# A nanobody against an SbtR-like domain from Gordonia jinghuaiqii

The starting design is a 117-residue nanobody (VHH) that lays CDR2, CDR3 and part of its framework against a mostly helical surface. The target is the transcriptional regulator SbtR-like C-terminal domain-containing protein from Gordonia jinghuaiqii. All structures and binding outcomes here are computer predictions, not measurements.

Target sequence: MRGLAEELRDSHLPAEALAQWVHRYTEFVGTKRGLASALHSGDPAFDALADHFVERLEPAVASLLEAGAEDLRPAVSASTLLHAIALLCQRVPGKELDYNQQMAGVFVDGLYRRRGDAGTRG

Starting nanobody: QVQLQESGGGLVQPGGSLRLSCAASGSGVKLDIVGWYRQAPGKQREPVAISLDEGTTAYAEPVKGRFTISRDNAQNKVYLQMNSLKPEDTAVYYCWLFDYEGEVDSWGQGTQVTVSS

The two are predicted to dock like this:
């Protein structure tokens, strides 16, 4: 995940780079059972584990956000983004990973200003 | 293709000690996050000890102060030193390996630990 962020940043427009990274992160979170098991153990000793894991990914996400900072609507921290996407990746009965990835994509799209945003209200 | 093999389990009396070992093999093995999980009869598999890196570890409350996770990144080995063992520590113990790039999320086949008088 960390190396991917640098490659995407260097080869894509910022919003596309973040969207592709988030798509891969959604797959990562949705399919990796060991980490999910530790995070959902119910033992508070492992709460700091989740924070440490997110902290190790934070620089990669911050780099992607910084690359597109002029086009961002809200000030969203890398940590806030990572936690928000993790919430969107929770299992929904009757839905597959595609559903979670679609919702994460909509979230990422919403972070960026679009040409004509002021005109779309009229 | 990563394979994990646990060893060092067995039968021990209450208060005794065991040292579990886990050998990781295969191409591209990387010890980013390593851990030990256990599964007692009729219960779900639960985390026991996790090492995020050389200096960051987390332990389940029932084992704090008694168990110590360690690693040898050069030899791709993970260890669990278990001291002051109690009957409630009886379980199959599984080694777990996970990398930050998300290429590996692997379990061993388990080693039985039985604490009985």
């Amino acid at each position: 995940m960390r190396g991917l962020a640098e490659e995407l940043r260097d080869s894509h427009l910022p919003a596309e780079a973040l969207a592709q990274w988030v798509h891969r992160y959604t797959e990562f979170v949705g399919t990796k059972r060991g980490l999910a098991s530790a995070l959902h153990s119910g033992d508070p000793a492992f709460d700091a584990l989740a924070d440490h894991f997110v902290e190790r990914l934070e620089p990669a996400v911050a780099s992607l956000l910084e690359a597109g900072a002029e086009d961002l609507r809200p000030a969203v921290s890398a940590s806030t983004l990572l936690h928000a996407i993790a919430l969107l990746c929770q299992r929904v009965p009757g839905k597959e990973l595609d559903y979670n990835q679609q919702m994460a994509g909509v979230f990422v799209d919403g972070l960026y200003r679009r040409r004509g945003d002021a005109g779309t209200r009229g | 293709q990563v394979q994990l093999q646990e060893s060092g389990g067995g039968l021990v009396q209450p208060g005794g000690s065991l040292r579990l070992s886990c050998a990781a093999s295969g191409s591209g093995v990387k010890l980013d996050i390593v851990g030990w999980y256990r599964q007692a009869p009729g219960k779900q598999r639960e985390p026991v000890a996790i090492s995020l890196d050389e200096g960051t570890t987390a332990y389940a409350e029932p084992v704090k102060g008694r168990f110590t996770i360690s690693r040898d990144n050069a030899q791709n080995k993970v260890y669990l030193q278990m001291n002051s063992l109690k009957p409630e520590d009886t379980a199959v113990y599984y080694c777990w390996l996970f990398d930050y790039e998300g290429e590996v999320d692997s379990w061993g086949q388990g080693t039985q630990v039985t604490v009985s008088s």

Residues are numbered sequentially along each chain, not by an antibody scheme, and every substitution is in the binder.

The binder's Pro47, Ile50, Ala58 and Ala60 gather around target Phe46, while its Leu52 rests on target Leu49 and His52. In CDR3, Phe98 and Tyr100 meet target Phe53. Binder Tyr37, Trp96 and Trp107 surround target Gly34. Salt bridges join binder Asp53 to target Arg56 and binder Glu101 to target Arg2.

## The base of CDR3 and the neighboring loops

The first variant changes isoleucine 33 to lysine and tryptophan 96 to tyrosine. Ile33, in CDR1, only grazes target Phe53, while Trp96, in CDR3, lies against target Gly34 and Leu35. In the prediction, this looks like a worse binder than the starting design, which is kept. The variant cannot be placed on the target with confidence, so its contacts are unknown. A charge near a hydrophobic surface or the smaller ring could be responsible.

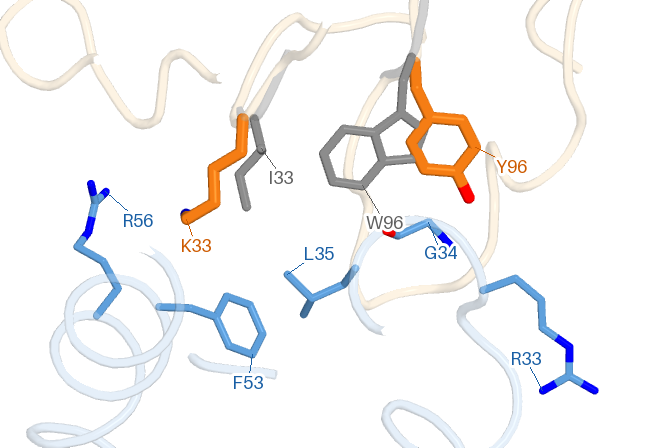
Tryptophan 96 to tyrosine and isoleucine 33 to lysine, laid onto the starting pose, with old side chains gray, new ones orange, and target residues including Gly34, Leu35 and Phe53 blue. Each close-up shows one of several predicted models, with close polar atoms joined by dashes; the text goes by what most predictions agree on, which may be fewer bonds.

Two CDR3 substitutions come next, aspartate 99 to phenylalanine and aspartate 105 to glutamate. Asp99 has no stable partner on the target, and Asp105 rests against target Lys32. The variant is predicted to bind better and becomes the working design.

Glu105 keeps that contact and adds hydrogen bonds to the backbone of target Arg33, Gly34 and Leu35. Its extra methylene probably brings the carboxylate within reach of the amides at the start of a helix, a natural site for a negative charge. Phe99 finds no lasting partner, though an indirect contribution cannot be excluded. Elsewhere, binder Ile33, Pro47 and Glu103 gain contacts with target Leu49, Ala38 and Met1 respectively, and binder Asp53 loses its salt bridge.

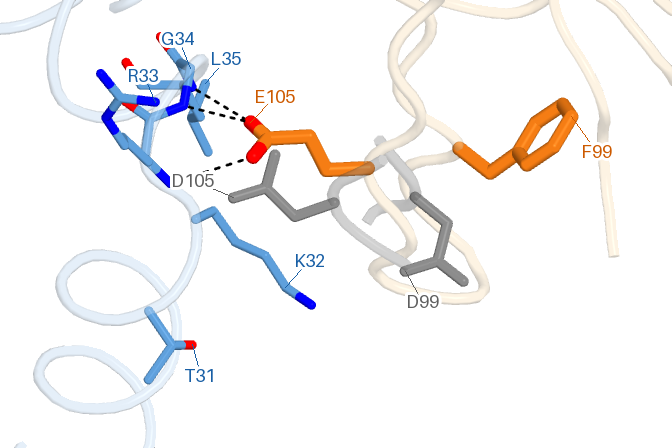
Aspartate 105 to glutamate and aspartate 99 to phenylalanine, with target Thr31 through Leu35.

Glutamate 54 to leucine alters a CDR2 residue that has no consistent contact with the target. The computed verdict for binding is essentially no change, and the working design stays. Leu54 is equally unengaged, which probably explains the tolerance, although binder Asp53 regains its salt bridge to target Arg56.

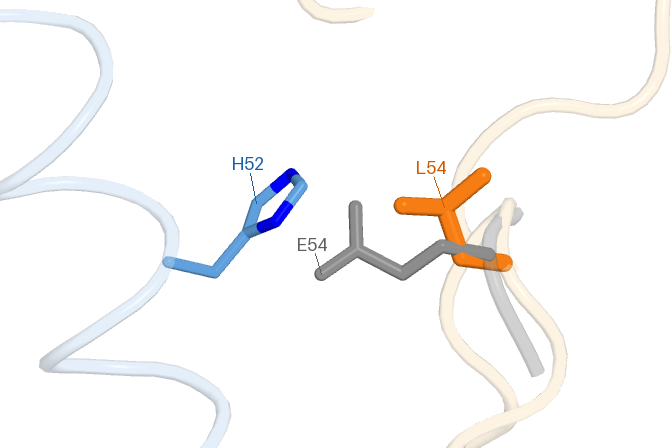
Glutamate 54 to leucine, with target His52.

## CDR3 and the surface around target Phe53

Tyrosine 100 to phenylalanine removes the hydroxyl from a CDR3 ring that now lies on target Phe53, Arg56 and Leu57. The predicted effect on binding is favorable, and the substitution is carried forward. Phe100 keeps the same partners, and binder Ile33 also reaches target His52. The site appears to suit a wholly nonpolar ring, perhaps because a hydroxyl is costly to take out of water without a partner.

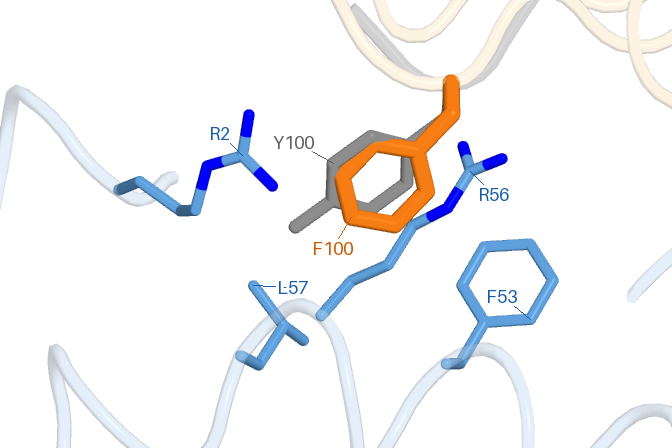
Tyrosine 100 to phenylalanine, with target Arg2, Phe53, Arg56 and Leu57.

Phenylalanine 100 to lysine replaces that ring, and its packing, with a flexible, positively charged chain. As modelled, the variant looks like a far worse binder than the working design. Lys100 lies against target His52 and Arg56, leaving target Phe53 and Leu57. CDR1 also suffers: Asp32 loses a salt bridge to target Arg56, and Ile33 loses target Leu49 and His52. Lost hydrophobic packing and repulsion by the arginine are both likely causes.

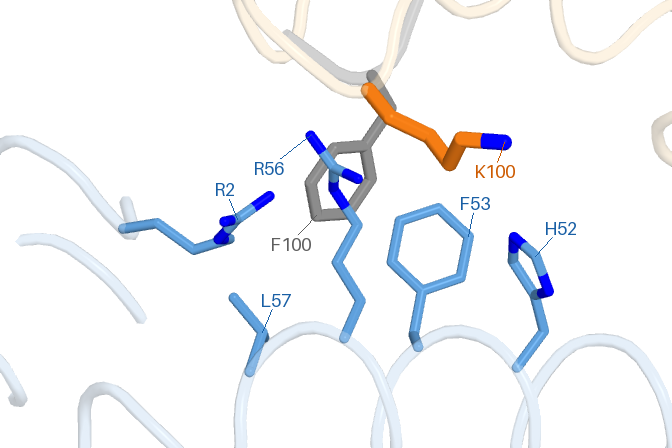
Phenylalanine 100 to lysine, with target His52, Phe53, Arg56 and Leu57.

Another variant combines isoleucine 33 to leucine with glutamate 101 to leucine. Ile33 sits against target Leu49, His52 and Phe53, and Glu101 in CDR3 pairs with target Arg2. The variant is expected to bind worse and is set aside. Leu33 retains only target Leu49, and Leu101 makes no steady contact. The altered branching, the missing salt bridge or both may account for the decline.

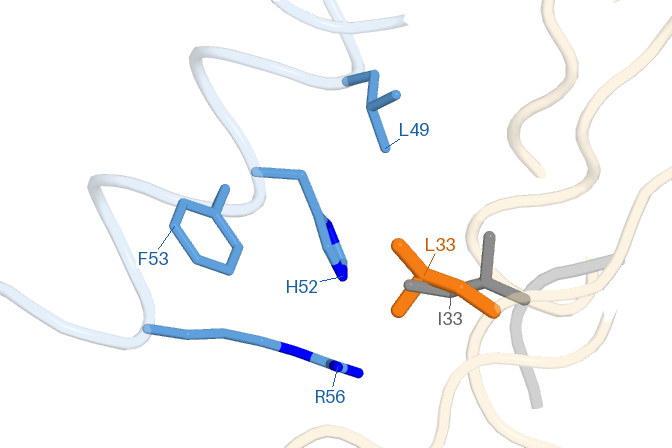
Isoleucine 33 to leucine, with target Leu49, His52, Phe53 and Arg56.

Glutamate 101 to aspartate and glutamate 105 to threonine shorten the side chains that engage target Arg2 and target Lys32 through Leu35, respectively. With both introduced, the predicted verdict is severe impairment. Asp101 preserves the salt bridge, but Thr105 only brushes target Lys32 and lacks the backbone hydrogen bonds. Binder Leu52 also slips from target Ala48. The contacts point to position 105, though this pair does not isolate it.

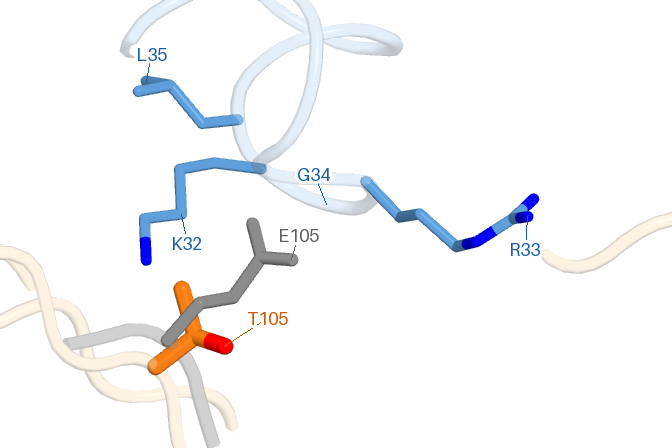
Glutamate 105 to threonine, with target Lys32, Arg33, Gly34 and Leu35.

Phenylalanine 100 to alanine trims the side chain on target Phe53, Arg56 and Leu57 to a methyl group. The computed effect on binding is unfavorable, so Phe100 stays. Ala100 scarcely reaches target Phe53 and Arg56, and binder Ile33 loses target His52. The penalty is smaller than with lysine, suggesting that removing the ring is one cost and adding a positive charge is another.

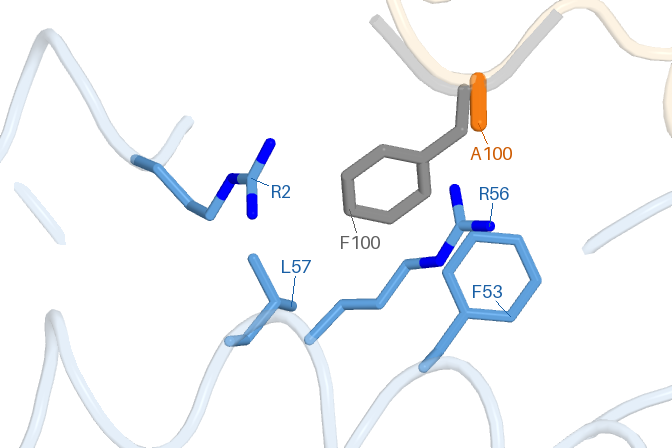
Phenylalanine 100 to alanine, with target Arg2, Phe53, Arg56 and Leu57.

Over in CDR2, tyrosine 59 to methionine changes a residue that skims target Asp43, Ala45 and Phe46. In the model, the variant looks like neither a better nor a worse binder, and it is not adopted. Met59 makes only glancing contact with target Ala45 and Phe46, so neither side chain seems to contribute much.

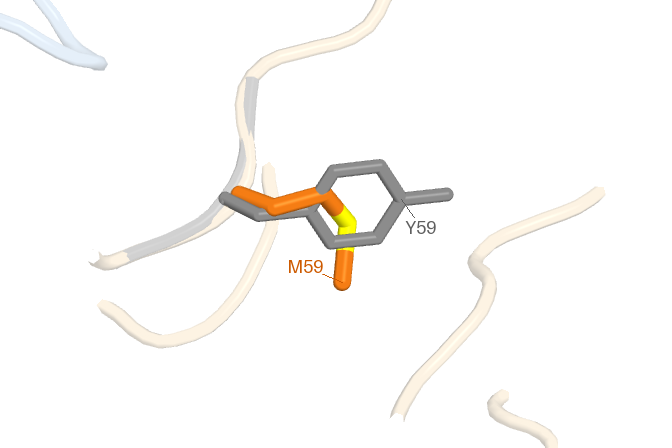
Tyrosine 59 to methionine, with no target residue near enough to be drawn.

Phenylalanine 100 to leucine is paired with glutamate 105 to arginine. These replace the ring on target Phe53, Arg56 and Leu57 and the carboxylate on the backbone of target Arg33 through Leu35. The variant is predicted to bind far worse and is dropped. No reliable pose emerges to show why. Arginine should be a poor match for backbone amides beside target Lys32, but the leucine may share the blame.

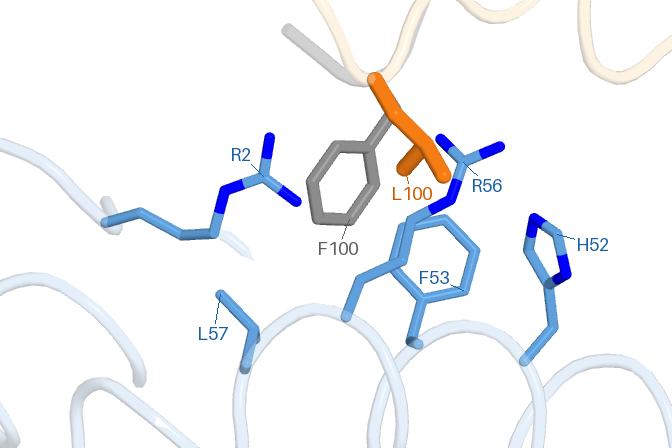
Phenylalanine 100 to leucine, laid onto the working design's pose, with target Phe53, Arg56 and Leu57.

## CDR1 and CDR2 along target Ala45 to His52

Aspartate 53 to serine and alanine 58 to proline both fall in CDR2. Asp53 has no steady partner in the working design, and Ala58 touches target Phe46. The predicted verdict for binding is improvement, and both join the working design. Ser53 forms a hydrogen bond with target His52, while Pro58 covers target Ala45 as well as Phe46. The small hydroxyl group and the broader nonpolar ring could each help, and proline may also stiffen the backbone, but their shares cannot be separated.

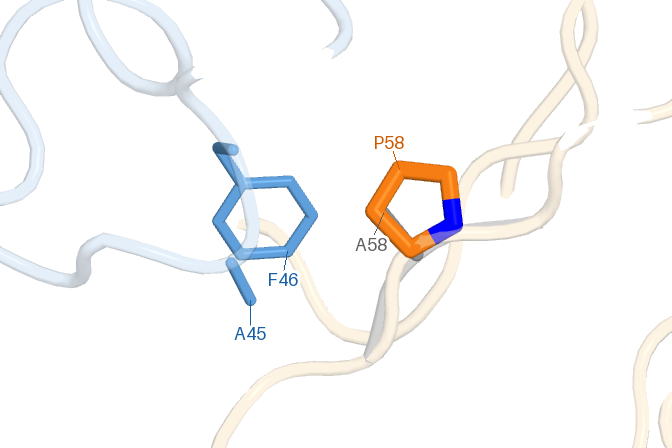
Alanine 58 to proline, with target Ala45 and Phe46.

Isoleucine 33 to valine comes with isoleucine 50 to tryptophan. Ile33 contacts target Leu49, His52 and Phe53, and Ile50 in CDR2 contacts target Phe46. The modelled effect on binding is unfavorable. Trp50 spreads across target Leu35, Ala38, Phe46, Leu49 and Phe53, yet Val33 retains only faint contacts. Binder Leu52 loses target Ala48 and Leu49, and binder Pro58 loses target Ala45. The large ring may gain its contacts at its neighbors' expense, or valine may simply be too short.

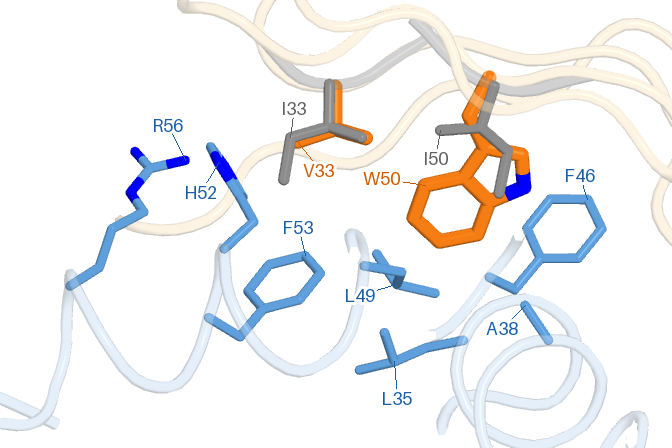
Isoleucine 50 to tryptophan and isoleucine 33 to valine, with target Leu35, Phe46, Leu49, His52 and Phe53.

The next variant changes aspartate 32 to tyrosine and leucine 52 to threonine. Asp32 forms a salt bridge with target Arg56, and Leu52 nestles among target Ala48, Leu49 and His52. By prediction, it looks like a worse binder than the working design. Tyr32 finds no stable partner, Thr52 just grazes target Leu49, and binder Ile33 loses target His52. New contacts from binder Phe100 to target Phe28 and from binder Glu101 to target Arg56 apparently do not make up for these losses.

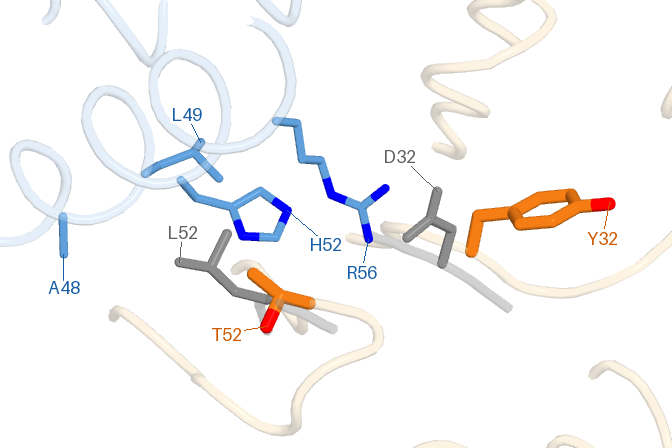
Leucine 52 to threonine and aspartate 32 to tyrosine, with target Ala48, Leu49, His52 and Arg56.

Leucine 52 to phenylalanine and tyrosine 59 to tryptophan enlarge the residue on target Ala48, Leu49 and His52 and the one skimming target Asp43, Ala45 and Phe46. The variant is expected to bind worse and is not kept. Both new side chains have the same partners as before, so the contacts do not explain the result.

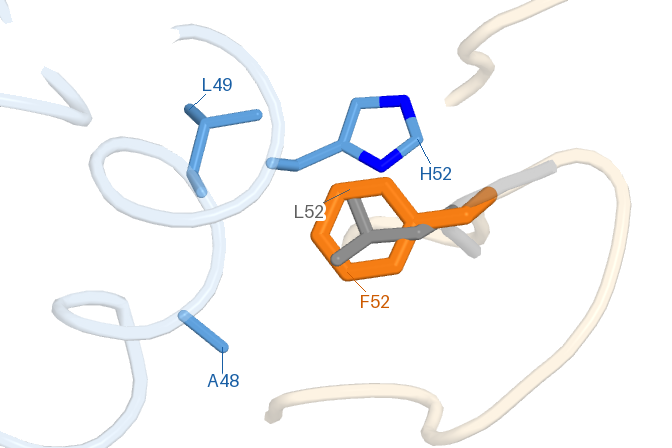
Leucine 52 to phenylalanine, with target Ala48, Leu49 and His52.

Leucine 52 to proline, made alone, again alters the residue against target Ala48, Leu49 and His52. The computed verdict is impairment, and Leu52 stays. Pro52 holds only target His52, while target Leu49 loses binder Ile33 and gains binder Ile50. Proline probably lacks leucine's fit along the helix and may also distort the loop.

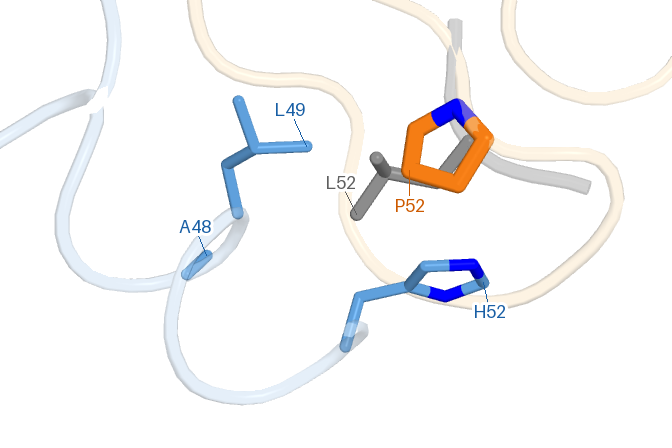
Leucine 52 to proline, with target Ala48, Leu49 and His52.

## The center and rim of the interface

Phenylalanine 100 to lysine is now made alongside binder Ser53 and Pro58, in a design where the ring still lies on target Phe53, Arg56 and Leu57. The predicted effect on binding is strongly unfavorable. Lys100 has no persistent contact this time, and binder Glu103 loses its packing against target Met1 and Phe28. The revised CDR2 does not appear to lessen the need for a nonpolar ring here.

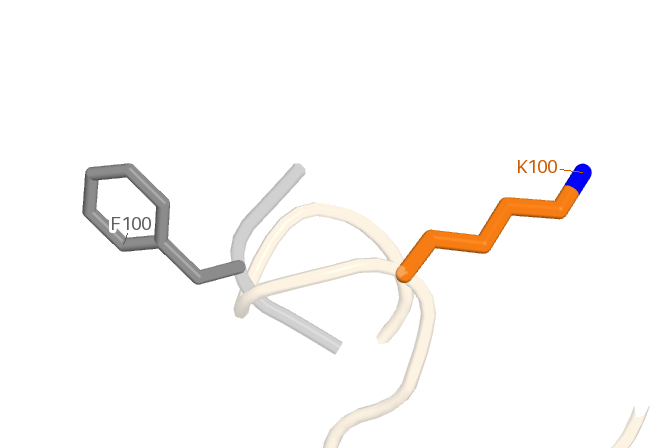
Phenylalanine 100 to lysine, with the earlier binder laid onto the new pose and no target residue near enough to be drawn.

Tyrosine 59 to isoleucine puts a branched side chain where the ring lightly touches target Asp43, Ala45 and Phe46. As computed, the variant looks no better and no worse than the working design, which is retained. Ile59 brushes target Ala45 and Phe46, and binder Pro58 loses target Ala45. As with methionine, the result suggests a peripheral position.

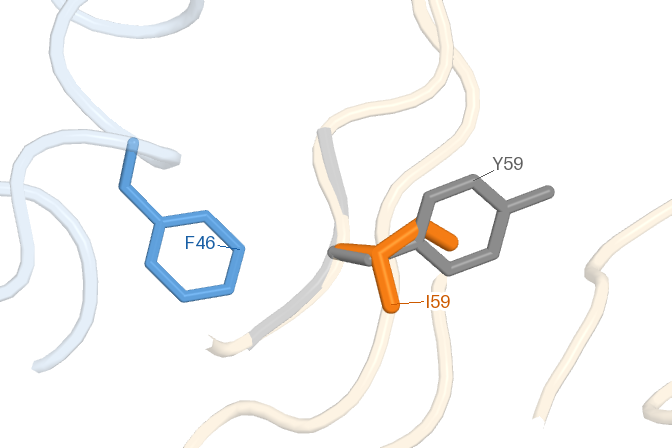
Tyrosine 59 to isoleucine, with target Phe46.

Isoleucine 33 to tryptophan and glutamate 101 to methionine replace the residue on target Leu49, His52 and Phe53 and the salt-bridge partner of target Arg2. The variant is predicted to bind about as well and is not carried forward. Trp33 extends to target Leu35 and Arg56 too, while Met101 hardly reaches target Arg2. Binder Ile50, Glu54 and Thr56 gain contacts with target Leu49, Arg56 and His52 respectively, but binder Leu52, Pro58 and Phe98 lose some packing. The gains and losses plausibly cancel.

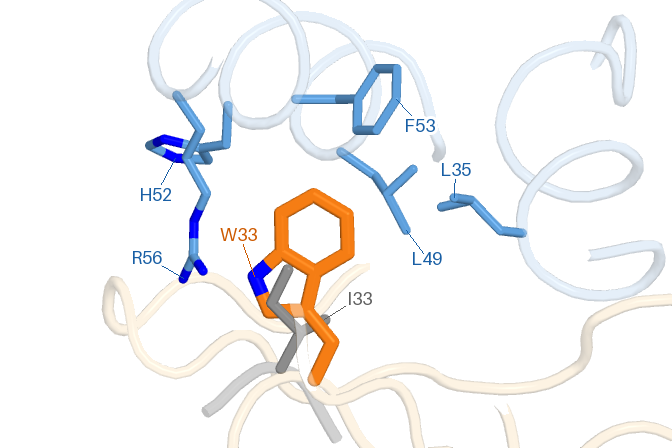
Isoleucine 33 to tryptophan, with target Leu35, Leu49, His52, Phe53 and Arg56.

Glutamate 105 to methionine puts an uncharged chain of similar length in place of the one that leans on target Lys32 and bonds to the backbone of target Arg33 through Leu35. The predicted verdict for binding is impairment, and Glu105 stays. Met105 still rests on target Lys32 but lacks the hydrogen bonds. Binder Pro58, Trp96 and Phe98 lose target Ala45, Gly34 and Lys32 respectively. This lone substitution suggests that the site needs the carboxylate as well as the reach.

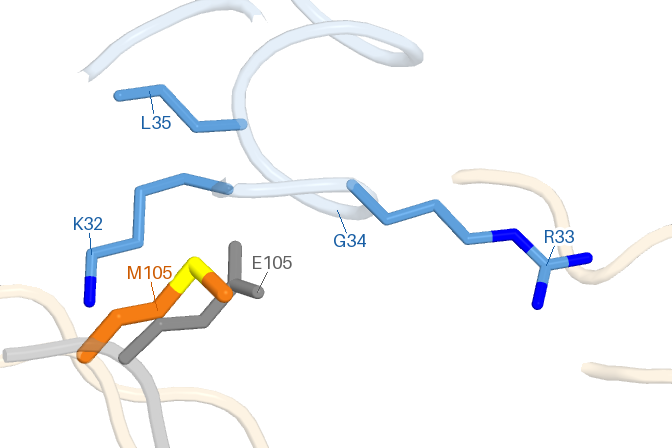
Glutamate 105 to methionine, with target Lys32, Arg33, Gly34 and Leu35.

## The whole interface

The best design carries aspartate 53 to serine, alanine 58 to proline, aspartate 99 to phenylalanine, tyrosine 100 to phenylalanine and aspartate 105 to glutamate. It is predicted to bind far better than the starting design, with moderate confidence in the modelled interface.

Final nanobody: QVQLQESGGGLVQPGGSLRLSCAASGSGVKLDIVGWYRQAPGKQREPVAISLSEGTTPYAEPVKGRFTISRDNAQNKVYLQMNSLKPEDTAVYYCWLFFFEGEVESWGQGTQVTVSS

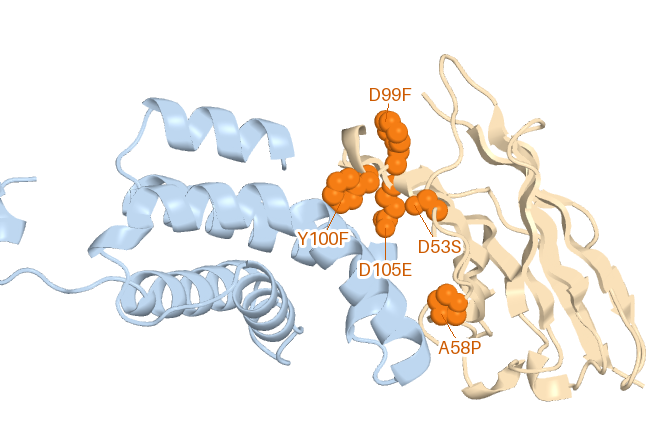
The final complex, with the target pale blue, the binder pale orange and the side chains that differ from the start as orange spheres.

The predictions most clearly favor two features of CDR3: phenylalanine at 100, against target Phe53, Arg56 and Leu57, and glutamate at 105, reaching the backbone of target Arg33 through Leu35. Binder Trp96 and Phe98 supply aromatic packing between these sites. Along target Ala48 to Phe53, the predictions favor the medium-sized aliphatic side chain of binder Leu52.

Support for other binder positions comes only from paired substitutions. It favors keeping isoleucine at 33 and 50, serine at 53 together with proline at 58, and acidic residues at 32 and 101 facing target Arg56 and Arg2. Binder positions 54 and 59 appear more tolerant, and Phe99 has no evident direct role.

The predictions argue against lysine or a very small side chain at binder position 100, against removing the carboxylate at 105, and against reshaping Leu52. Nor do they reward bulk for its own sake: variants in which a tryptophan touches more of the target are modelled as binding no better, or worse.